# Reading a nanobody interface on a Mesorhizobium ATP-binding protein

The target is an ATP-binding protein from Mesorhizobium, or possibly one domain of it.

Target sequence: MVQNVLVLLLGFPGVGKLTIARELGAALPARVIDNHWINNPILALLADDGLGKLPDAVWEQTAKVRQAILDTIATLCAPAANFIFTNSGIQEDARSLASYEQLKDASDRRRALFVPVRLLCDEDELVRRVTSPTRRDRLKSIDPEAARQRSRMASVLDPKHPNSLTVDVTAISVEEATEKIHEHVKGLVALSVSDTIVP

The binder is a nanobody of 118 residues, numbered sequentially along the chain rather than by an antibody scheme.

Starting design: QVQLQESGGGLVQAGGSLRLSCAASGSTSSINGMGWYRQAPGKEREFVAAISRSGSAIYADSVKGRFTISRDNAKNTVYLQMNSLKPEDTAVYYCAVLLNSPPRLRYWGQGTQVTVSS

Folding the sequences together gives this model.
């Protein structure tokens, strides 16, 4: 029985984070919280004002929304509930680290099992995925050259967390990646044997 | 900051018994679950058994009725009594613990070899 687990999927845009999150969410089960869903309440208010670059203050507001969601999870959600978050997670980016720490802290407050998962994909395959007709709608803000530069110039955040898993998804399907993550989560949960849990 | 030391592995004939021990040291006051995994050559590490602080145990189906897990909380030690051993039980056996207090981290031991001859 998988209970009280918070999974964080980290990976560059185009790697398939949300698709994997939805499949894993059906299997655990878990509630999926995509990073865009956190940002959109704030960003939607700015869509028609003509701003070219967004001030740092905008991102301070999205961080408050994230914190409100995490506070709700930590104190109001059912104790047994499972959650899956997605994030790009760029090693060289202070906001990525800050978001990671928010999630880790909320997991600690809830006494949850925190499971960060890094999804890696080779440069050429990532470029192929962002240009694929079947993926284009989910990757609207990503052009192939931006994906190539990110793969060359940055790394997926490596939290060095003892519970973490790294999965290279270059040559495996969404179903195979989901199964690897699910087995990893089940292995960690086995060490959380409940004294009184009945199926 | 938890260290785990397994002992008790060895060579045994099919049908025989072995008892594995694993002592935890270091920052042990928040240890939650203690358990055993195993890894046969060329296979992935698989769950064997786990036991809660209060003594509630769970077993993989392949070992139910043959293996018994127990723990001594005062010594921070977990035991695996393995009876009716089969050649399929041949593997490196790893002790694992999970901390109860945040952050809830898993630690592994170094492993101890169990070999069951036919």
């Amino acid at each position: 029985m998988v209970q009280n687990v918070l999974v964080l999927l980290l990976g560059f845009p185009g790697v398939g984070k949300l698709t994997i999150a939805r499949e894993l969410g059906a299997a655990l089960p878990a509630r999926v919280i995509d990073n865009h869903w956190i940002n959109n309440p704030i960003l939607a208010l700015l869509a028609d004002d003509g701003l070219g670059k967004l001030p740092d203050a905008v991102w301070e507001q999205t961080a408050k929304v994230r914190q409100a969601i995490l506070d709700t999870i930590a104190t109001l959600c059912a104790p047994a509930a499972n959650f899956i978050f997605t994030n790009s997670g760029i090693q060289e980016d202070a906001r990525s680290l800050a978001s990671y720490e928010q999630l880790k802290d909320a997991s600690d407050r809830r006494r949850a099992l925190f499971v960060p998962v890094r999804l890696l994909c080779d440069e050429d395959e990532l470029v192929r995925r962002v240009t694929s007709p079947t993926r284009r709608d989910r990757l609207k803000s990503i052009d192939p050259e931006a994906a190539r530069q990110r793969s060359r110039m940055a790394s997926v955040l490596d939290p060095k967390h003892p519970n973490s898993l790294t999965v290279d998804v270059t040559a495996i399907s969404v179903e195979e990646a989901t199964e690897k993550i699910h087995e990893h989560v089940k292995g960690l949960v086995a060490l959380s044997v409940s004294d009184t849990i009945v199926p | 900051q938890v260290q785990l030391q397994e002992s008790g592995g060895g060579l045994v004939q099919a049908g025989g018994s072995l008892r594995l021990s694993c002592a935890a040291s270091g920052s042990t006051s928040s240890i939650n679950g203690m358990g055993w995994y195993r890894q046969a050559p060329g296979k992935e590490r698989e769950f064997v058994a786990a036991i809660s602080r209060s003594g509630s145990a769970i077993y993989a189906d392949s070992v139910k009725g043959r293996f018994t897990i127990s723990r001594d909380n005062a010594k921070n030690t977990v035991y695996l009594q393995m009876n009716s051993l089969k050649p399929e039980d041949t593997a490196v056996y790893y002790c694992a613990v999970l901390l109860n207090s945040p952050p809830r981290l898993r630690y592994w031991g170094q492993g101890t070899q169990v070999t069951v001859s036919s």

The site takes in the target's C-terminal helix and tail, roughly Glu179 to Asp195, and neighbouring stretches from Asp108 to Leu113 and His161 to Thr166. Nothing here is measured in a laboratory: both structures and outcomes are computed predictions.

Every substitution is made in the binder. Each variant is built from, and compared with, the working design, meaning the best one so far.

## Variant 1

Q: Ser52 in CDR2 packs against target Val193 and hydrogen-bonds to target Asp195. Does changing serine 52 to threonine improve predicted recognition?

A: No, predicted recognition is about the same, and the substitution is set aside. Thr52 still meets Val193 but loses the hydrogen bond, which suggests that this bond contributes little.

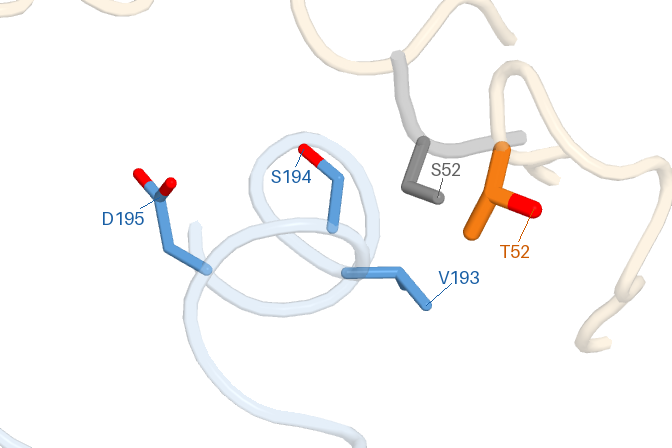
Serine 52 to threonine near target Val193 and Asp195, with the old side chain gray, the new one orange and target residues blue. In every panel, a dashed line is a polar contact in that particular model; the text goes by what most predictions agree on, which may be fewer bonds.

## Variant 2

Q: Ser56 in CDR2 grazes target Asp195, and Leu105 in CDR3 rests on target Pro162. Is the binder predicted to be worse after changing serine 56 to asparagine and leucine 105 to arginine?

A: Yes, it is predicted to bind worse, and no reliable pose emerges. Arginine may be a poor partner for the nonpolar proline ring, but either substitution could be responsible.

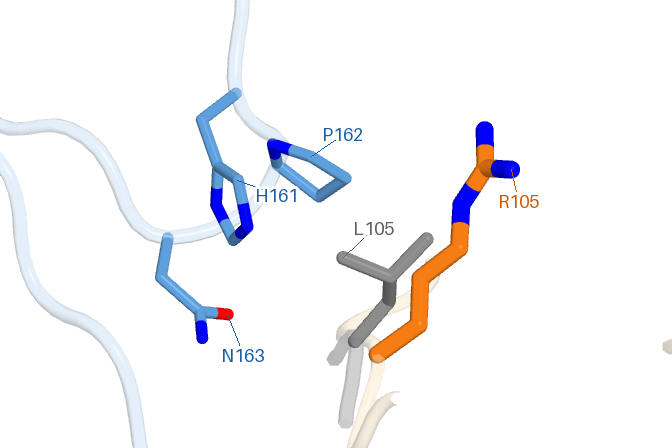
Leucine 105 to arginine beside target His161, Pro162 and Asn163.

## Variant 3

Q: Gly33 in CDR1 makes a backbone-to-backbone hydrogen bond with target Leu191. Arg104 in CDR3 hydrogen-bonds to the target's Arg111 backbone and Ser192, and through its own backbone to Asn163. I need a binder at least as good as the working design. Does changing glycine 33 to serine and arginine 104 to histidine clear that bar?

A: No, the prediction falls short and leaves the binder's placement uncertain. Serine may crowd the backbone contact, or histidine may lack arginine's reach. The two effects cannot be separated.

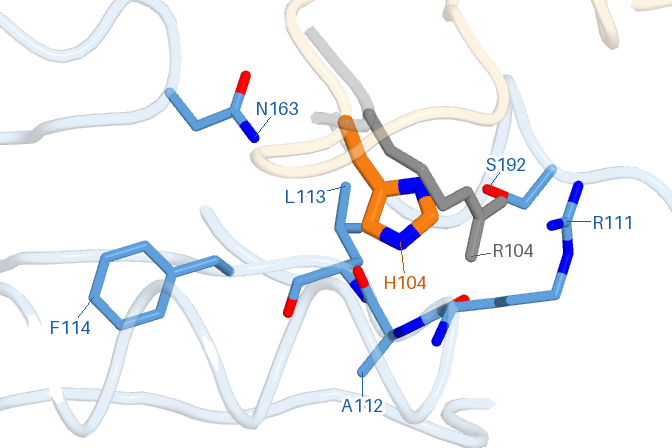
Arginine 104 to histidine, overlaid on the earlier pose, near target Arg111, Asn163 and Ser192.

## Variant 4

Q: Ser52 contacts target Val193 and Asp195, while Pro103 in CDR3 only brushes target Asp108. Does changing serine 52 to glycine and proline 103 to aspartate improve predicted recognition?

A: No, predicted recognition worsens, without a dependable pose. Both substitutions could loosen their loops, and the new aspartate might repel Asp108. Neither can be singled out.

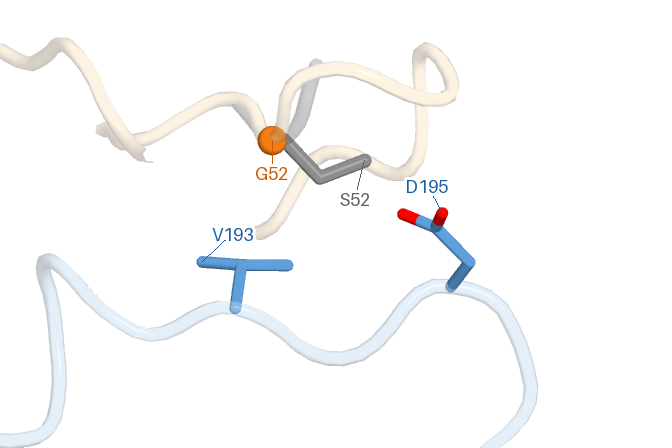
Serine 52 to glycine, overlaid on the earlier pose, near target Val193 and Asp195.

## Variant 5

Q: Gly33 pairs its backbone with that of target Leu191. Is the binder predicted to be worse after changing glycine 33 to aspartate?

A: Yes, it is predicted to bind worse, and the model cannot place it with confidence. Glycine probably lets the two backbones approach closely, whereas aspartate adds bulk and charge beside a hydrophobic residue.

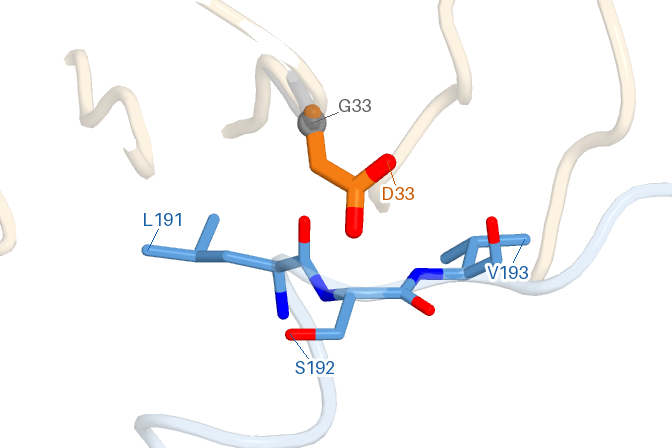
Glycine 33 to aspartate, overlaid on the earlier pose, beside target Leu191, Ser192 and Val193.

## Variant 6

Q: Leu98 in CDR3 nestles against target Leu113, Leu191 and Ser192. Does changing leucine 98 to threonine give a binder predicted to be at least as good as the working design?

A: No, it falls short, with no trustworthy pose. Threonine is shorter and more polar, so it probably covers this largely hydrophobic patch less well.

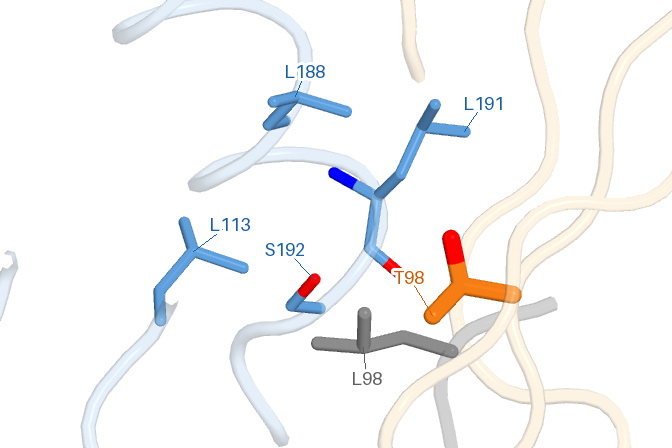
Leucine 98 to threonine among target Leu113, Leu188, Leu191 and Ser192.

## Variant 7

Q: Ser52 contacts target Val193 and Asp195, while Leu99 in CDR3 has no steady contact with the target. Does changing serine 52 to threonine and leucine 99 to serine improve predicted recognition?

A: Yes, predicted recognition improves greatly, and this becomes the working design. Thr52 only skims target Ala190 and Asp195, Ser99 makes no lasting contact, and binder Tyr37 stops packing against target Leu191. These contacts do not explain the gain. Since Thr52 alone made little difference in variant 1, Ser99 is the likelier cause, perhaps through the shape of CDR3.

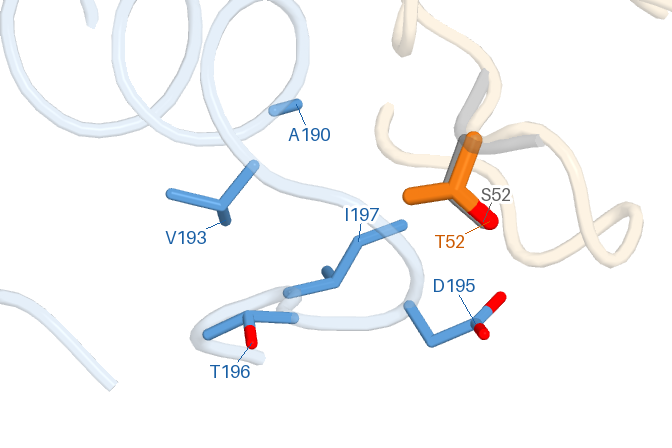
Serine 52 to threonine near target Ala190, Val193 and Asp195, with the earlier binder overlaid on the variant's pose.

## Variant 8

Q: Leu98 lies against target Leu113, Leu191 and Ser192. Is the binder predicted to be worse after changing leucine 98 to asparagine?

A: Yes, it is predicted to bind far worse, and its position becomes uncertain. Asparagine is close to leucine in size but ends in a polar amide. Together with the threonine result, this suggests that the position needs a hydrophobic side chain.

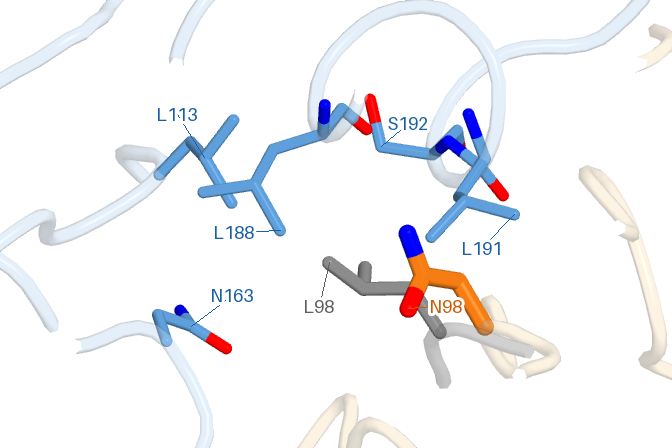
Leucine 98 to asparagine, overlaid on the earlier pose, among target Leu113, Leu188 and Leu191.

## Variant 9

Q: Leu98 contacts target Leu113, Leu191 and Ser192, and Leu105 contacts target Pro162. Is a variant with leucine 98 to arginine and leucine 105 to arginine expected to at least match the working design?

A: No, it falls far short, and no convincing pose is found. Two positive charges now replace nonpolar contacts, which is plausibly costly, although the share of each is unknown.

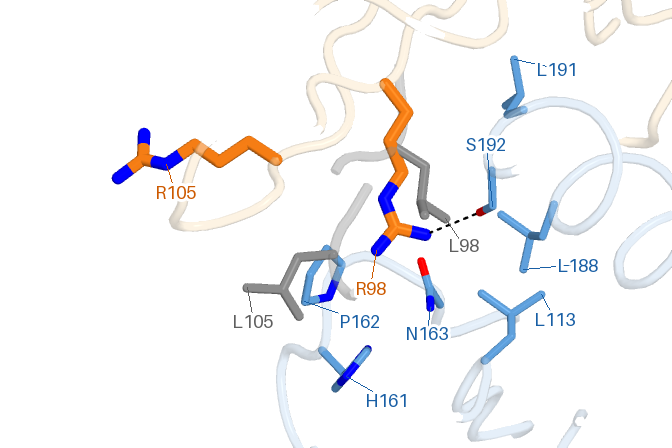
Leucine 98 to arginine and leucine 105 to arginine near target Leu113, Pro162 and Leu191.

## Variant 10

Q: Thr52 lightly touches target Ala190 and Asp195. Does changing threonine 52 to serine, its original identity, improve predicted recognition?

A: No, predicted recognition is essentially unaffected, so Thr52 stays. Ser52 grazes Asp195, and binder Phe47 gains packing against Ala190. This variant differs from the start only by Ser99, so it isolates that substitution as the source of the gain in variant 7.

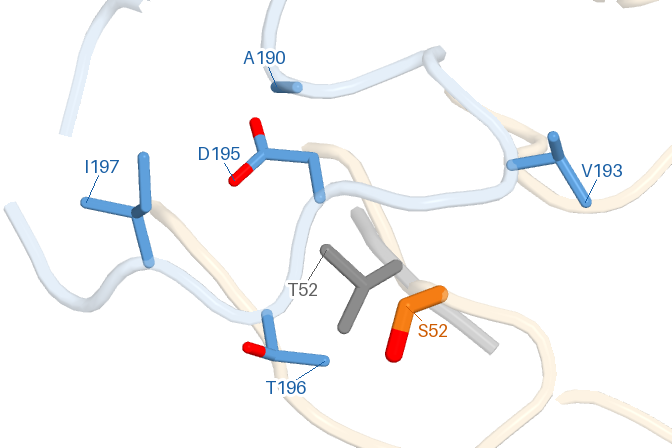
Threonine 52 to serine near target Ala190, Val193 and Asp195.

## Variant 11

Q: Arg53 in CDR2 makes only glancing contact with target Asp195. Is the binder predicted to be worse after changing arginine 53 to tyrosine?

A: Yes, it is predicted to bind worse. Tyr53 also just brushes Asp195, and binder Thr52 gains packing against target Val193, so the contacts offer no clear explanation. The loss of a positive charge near the aspartate may matter.

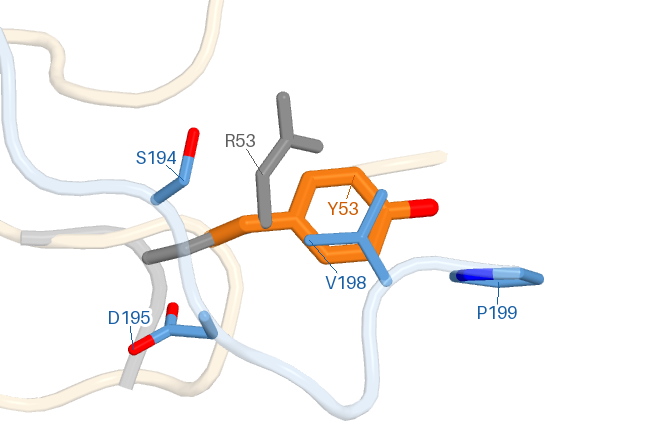
Arginine 53 to tyrosine near target Ser194, Asp195, Val198 and Pro199.

## Variant 12

Q: Gly33 holds the backbone hydrogen bond to target Leu191. Does changing glycine 33 to tyrosine give a binder predicted to be at least as good as the working design?

A: No, it falls far short, and the model settles on no reliable pose. An aromatic ring probably cannot fit where the backbones meet. Since aspartate also fares poorly, lack of room is the simplest shared explanation.

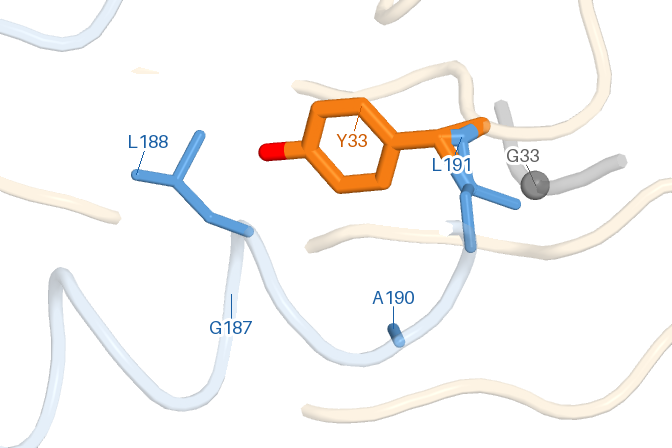
Glycine 33 to tyrosine beside target Gly187, Leu188, Ala190 and Leu191.

## Variant 13

Q: Leu98 packs against target Leu113, Leu191 and Ser192. Does changing leucine 98 to isoleucine improve predicted recognition?

A: Yes, predicted recognition improves, and Ile98 joins the working design. It keeps Leu191 and Ser192 while trading Leu113 for target Leu188. Elsewhere, binder Phe47 packs against target Glu183, the backbone of binder Asp61 hydrogen-bonds to that same glutamate, and binder Thr52 packs against target Ala190.

Isoleucine remains hydrophobic but branches nearer the backbone, which may seat the binder better along the helix. Threonine branches there too, so branching alone is apparently not enough.

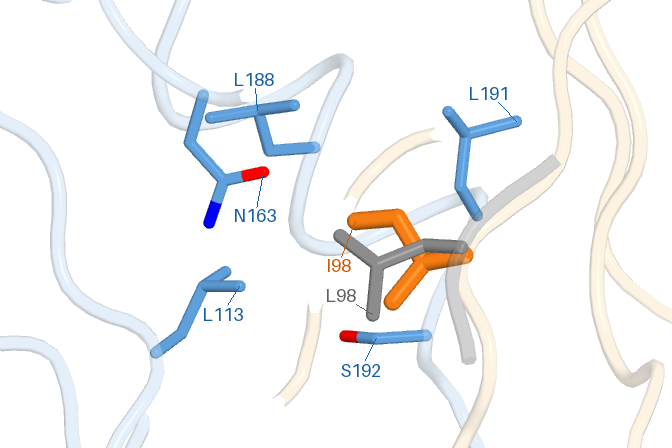
Leucine 98 to isoleucine among target Leu113, Leu188, Leu191 and Ser192.

## Variant 14

Q: Arg106 in CDR3 hydrogen-bonds to the backbone of target Pro162 and Ser164, bonds through its own backbone to target Asn163, and packs against target Leu188 and Leu191. Is the binder predicted to be worse after changing arginine 106 to tyrosine?

A: Yes, it is predicted to bind far worse, with no dependable placement. Arginine offers a long, flexible stem for packing and several hydrogen-bond donors at its tip. A rigid ring with one hydroxyl probably cannot do both jobs.

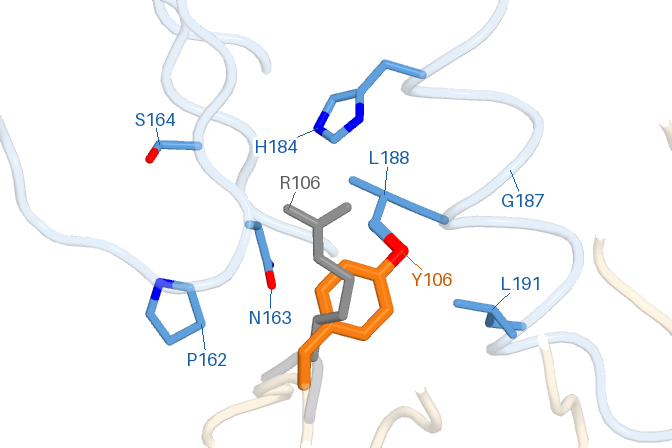
Arginine 106 to tyrosine near target Pro162, Asn163, Ser164, Leu188 and Leu191.

## Variant 15

Q: Pro102 in CDR3 rests against target Arg111. Is a variant with proline 102 to glutamate expected to at least match the working design?

A: Yes, it is predicted to surpass it, and Glu102 is carried forward. The glutamate still packs against Arg111, while binder Arg104 loses its hydrogen bond to target Ser192. A negative charge beside the arginine may help, although no salt bridge is modelled. Removing proline could also let the loop adjust.

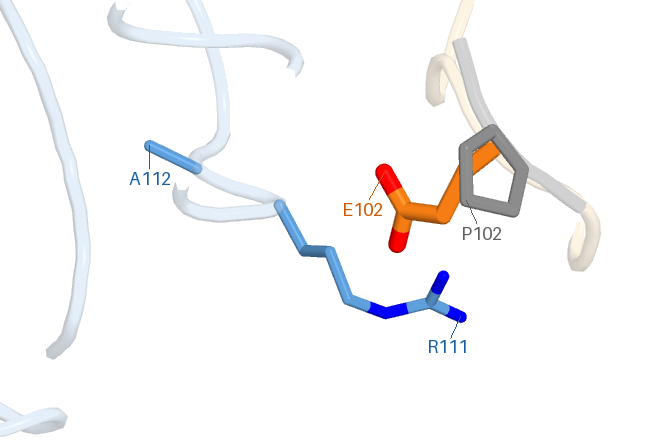
Proline 102 to glutamate beside target Arg111 and Ala112.

## Variant 16

Q: Ile98 packs against target Leu188, Leu191 and Ser192, and Leu105 against target Pro162. Does changing isoleucine 98 to leucine and leucine 105 to phenylalanine improve predicted recognition?

A: No, predicted recognition worsens sharply, and the pose is uncertain. Restoring leucine undoes an earlier gain, and phenylalanine may be too bulky beside Pro162, but their separate costs are unknown.

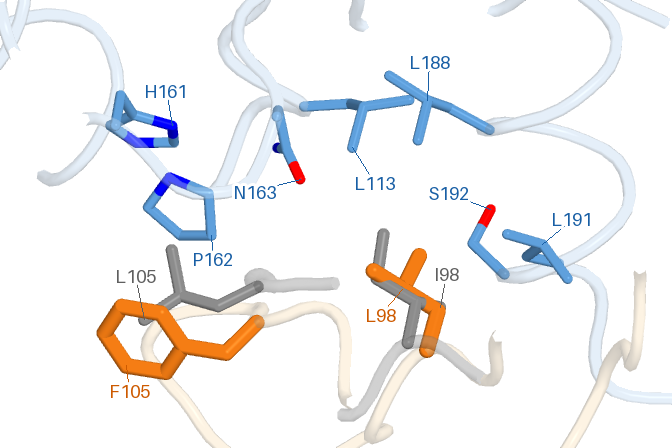
Isoleucine 98 to leucine and leucine 105 to phenylalanine near target Pro162, Leu188 and Leu191.

## The final design

The best design is variant 15, which carries serine 52 to threonine, leucine 98 to isoleucine, leucine 99 to serine and proline 102 to glutamate. It is predicted to bind far better than the start, and its interface is modelled with confidence.

Final sequence: QVQLQESGGGLVQAGGSLRLSCAASGSTSSINGMGWYRQAPGKEREFVAAITRSGSAIYADSVKGRFTISRDNAKNTVYLQMNSLKPEDTAVYYCAVISNSEPRLRYWGQGTQVTVSS

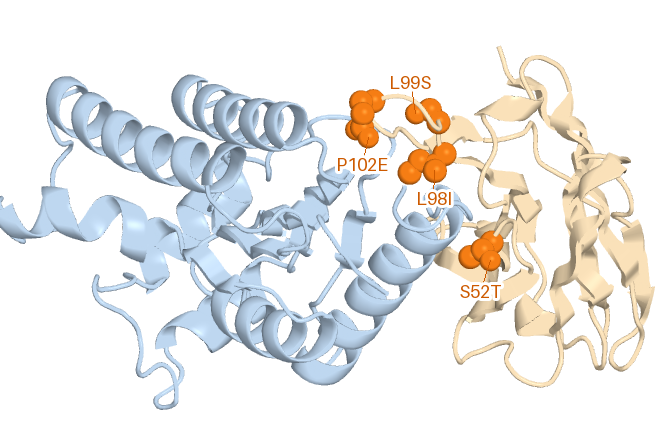
The whole final complex, with the target pale blue, the binder pale orange and the side chains that differ from the start as orange spheres.

## What this target wants from a binder

The predictions favor an interface centred on target Leu191, where binder positions 33, 98 and 106 converge. They prefer glycine at 33 for the backbone pairing, hydrophobic isoleucine at 98 against target Leu188 and Leu191, and arginine at 106 to link that helix to the target's Pro162 to Ser164 backbone.

Around this core, they favor glutamate at binder position 102 beside target Arg111, arginine over tyrosine at 53 near target Asp195, and either serine or threonine at 52. Serine at 99 brings a large predicted gain without steady target contact, so residues outside the interface deserve attention too. Binder Arg104 and Leu105 make modelled contacts and are sensible to keep, though neither is tested alone.

The predictions argue against adding a side chain at binder position 33, placing a polar residue at 98, or trading the arginine at 106 for an aromatic ring.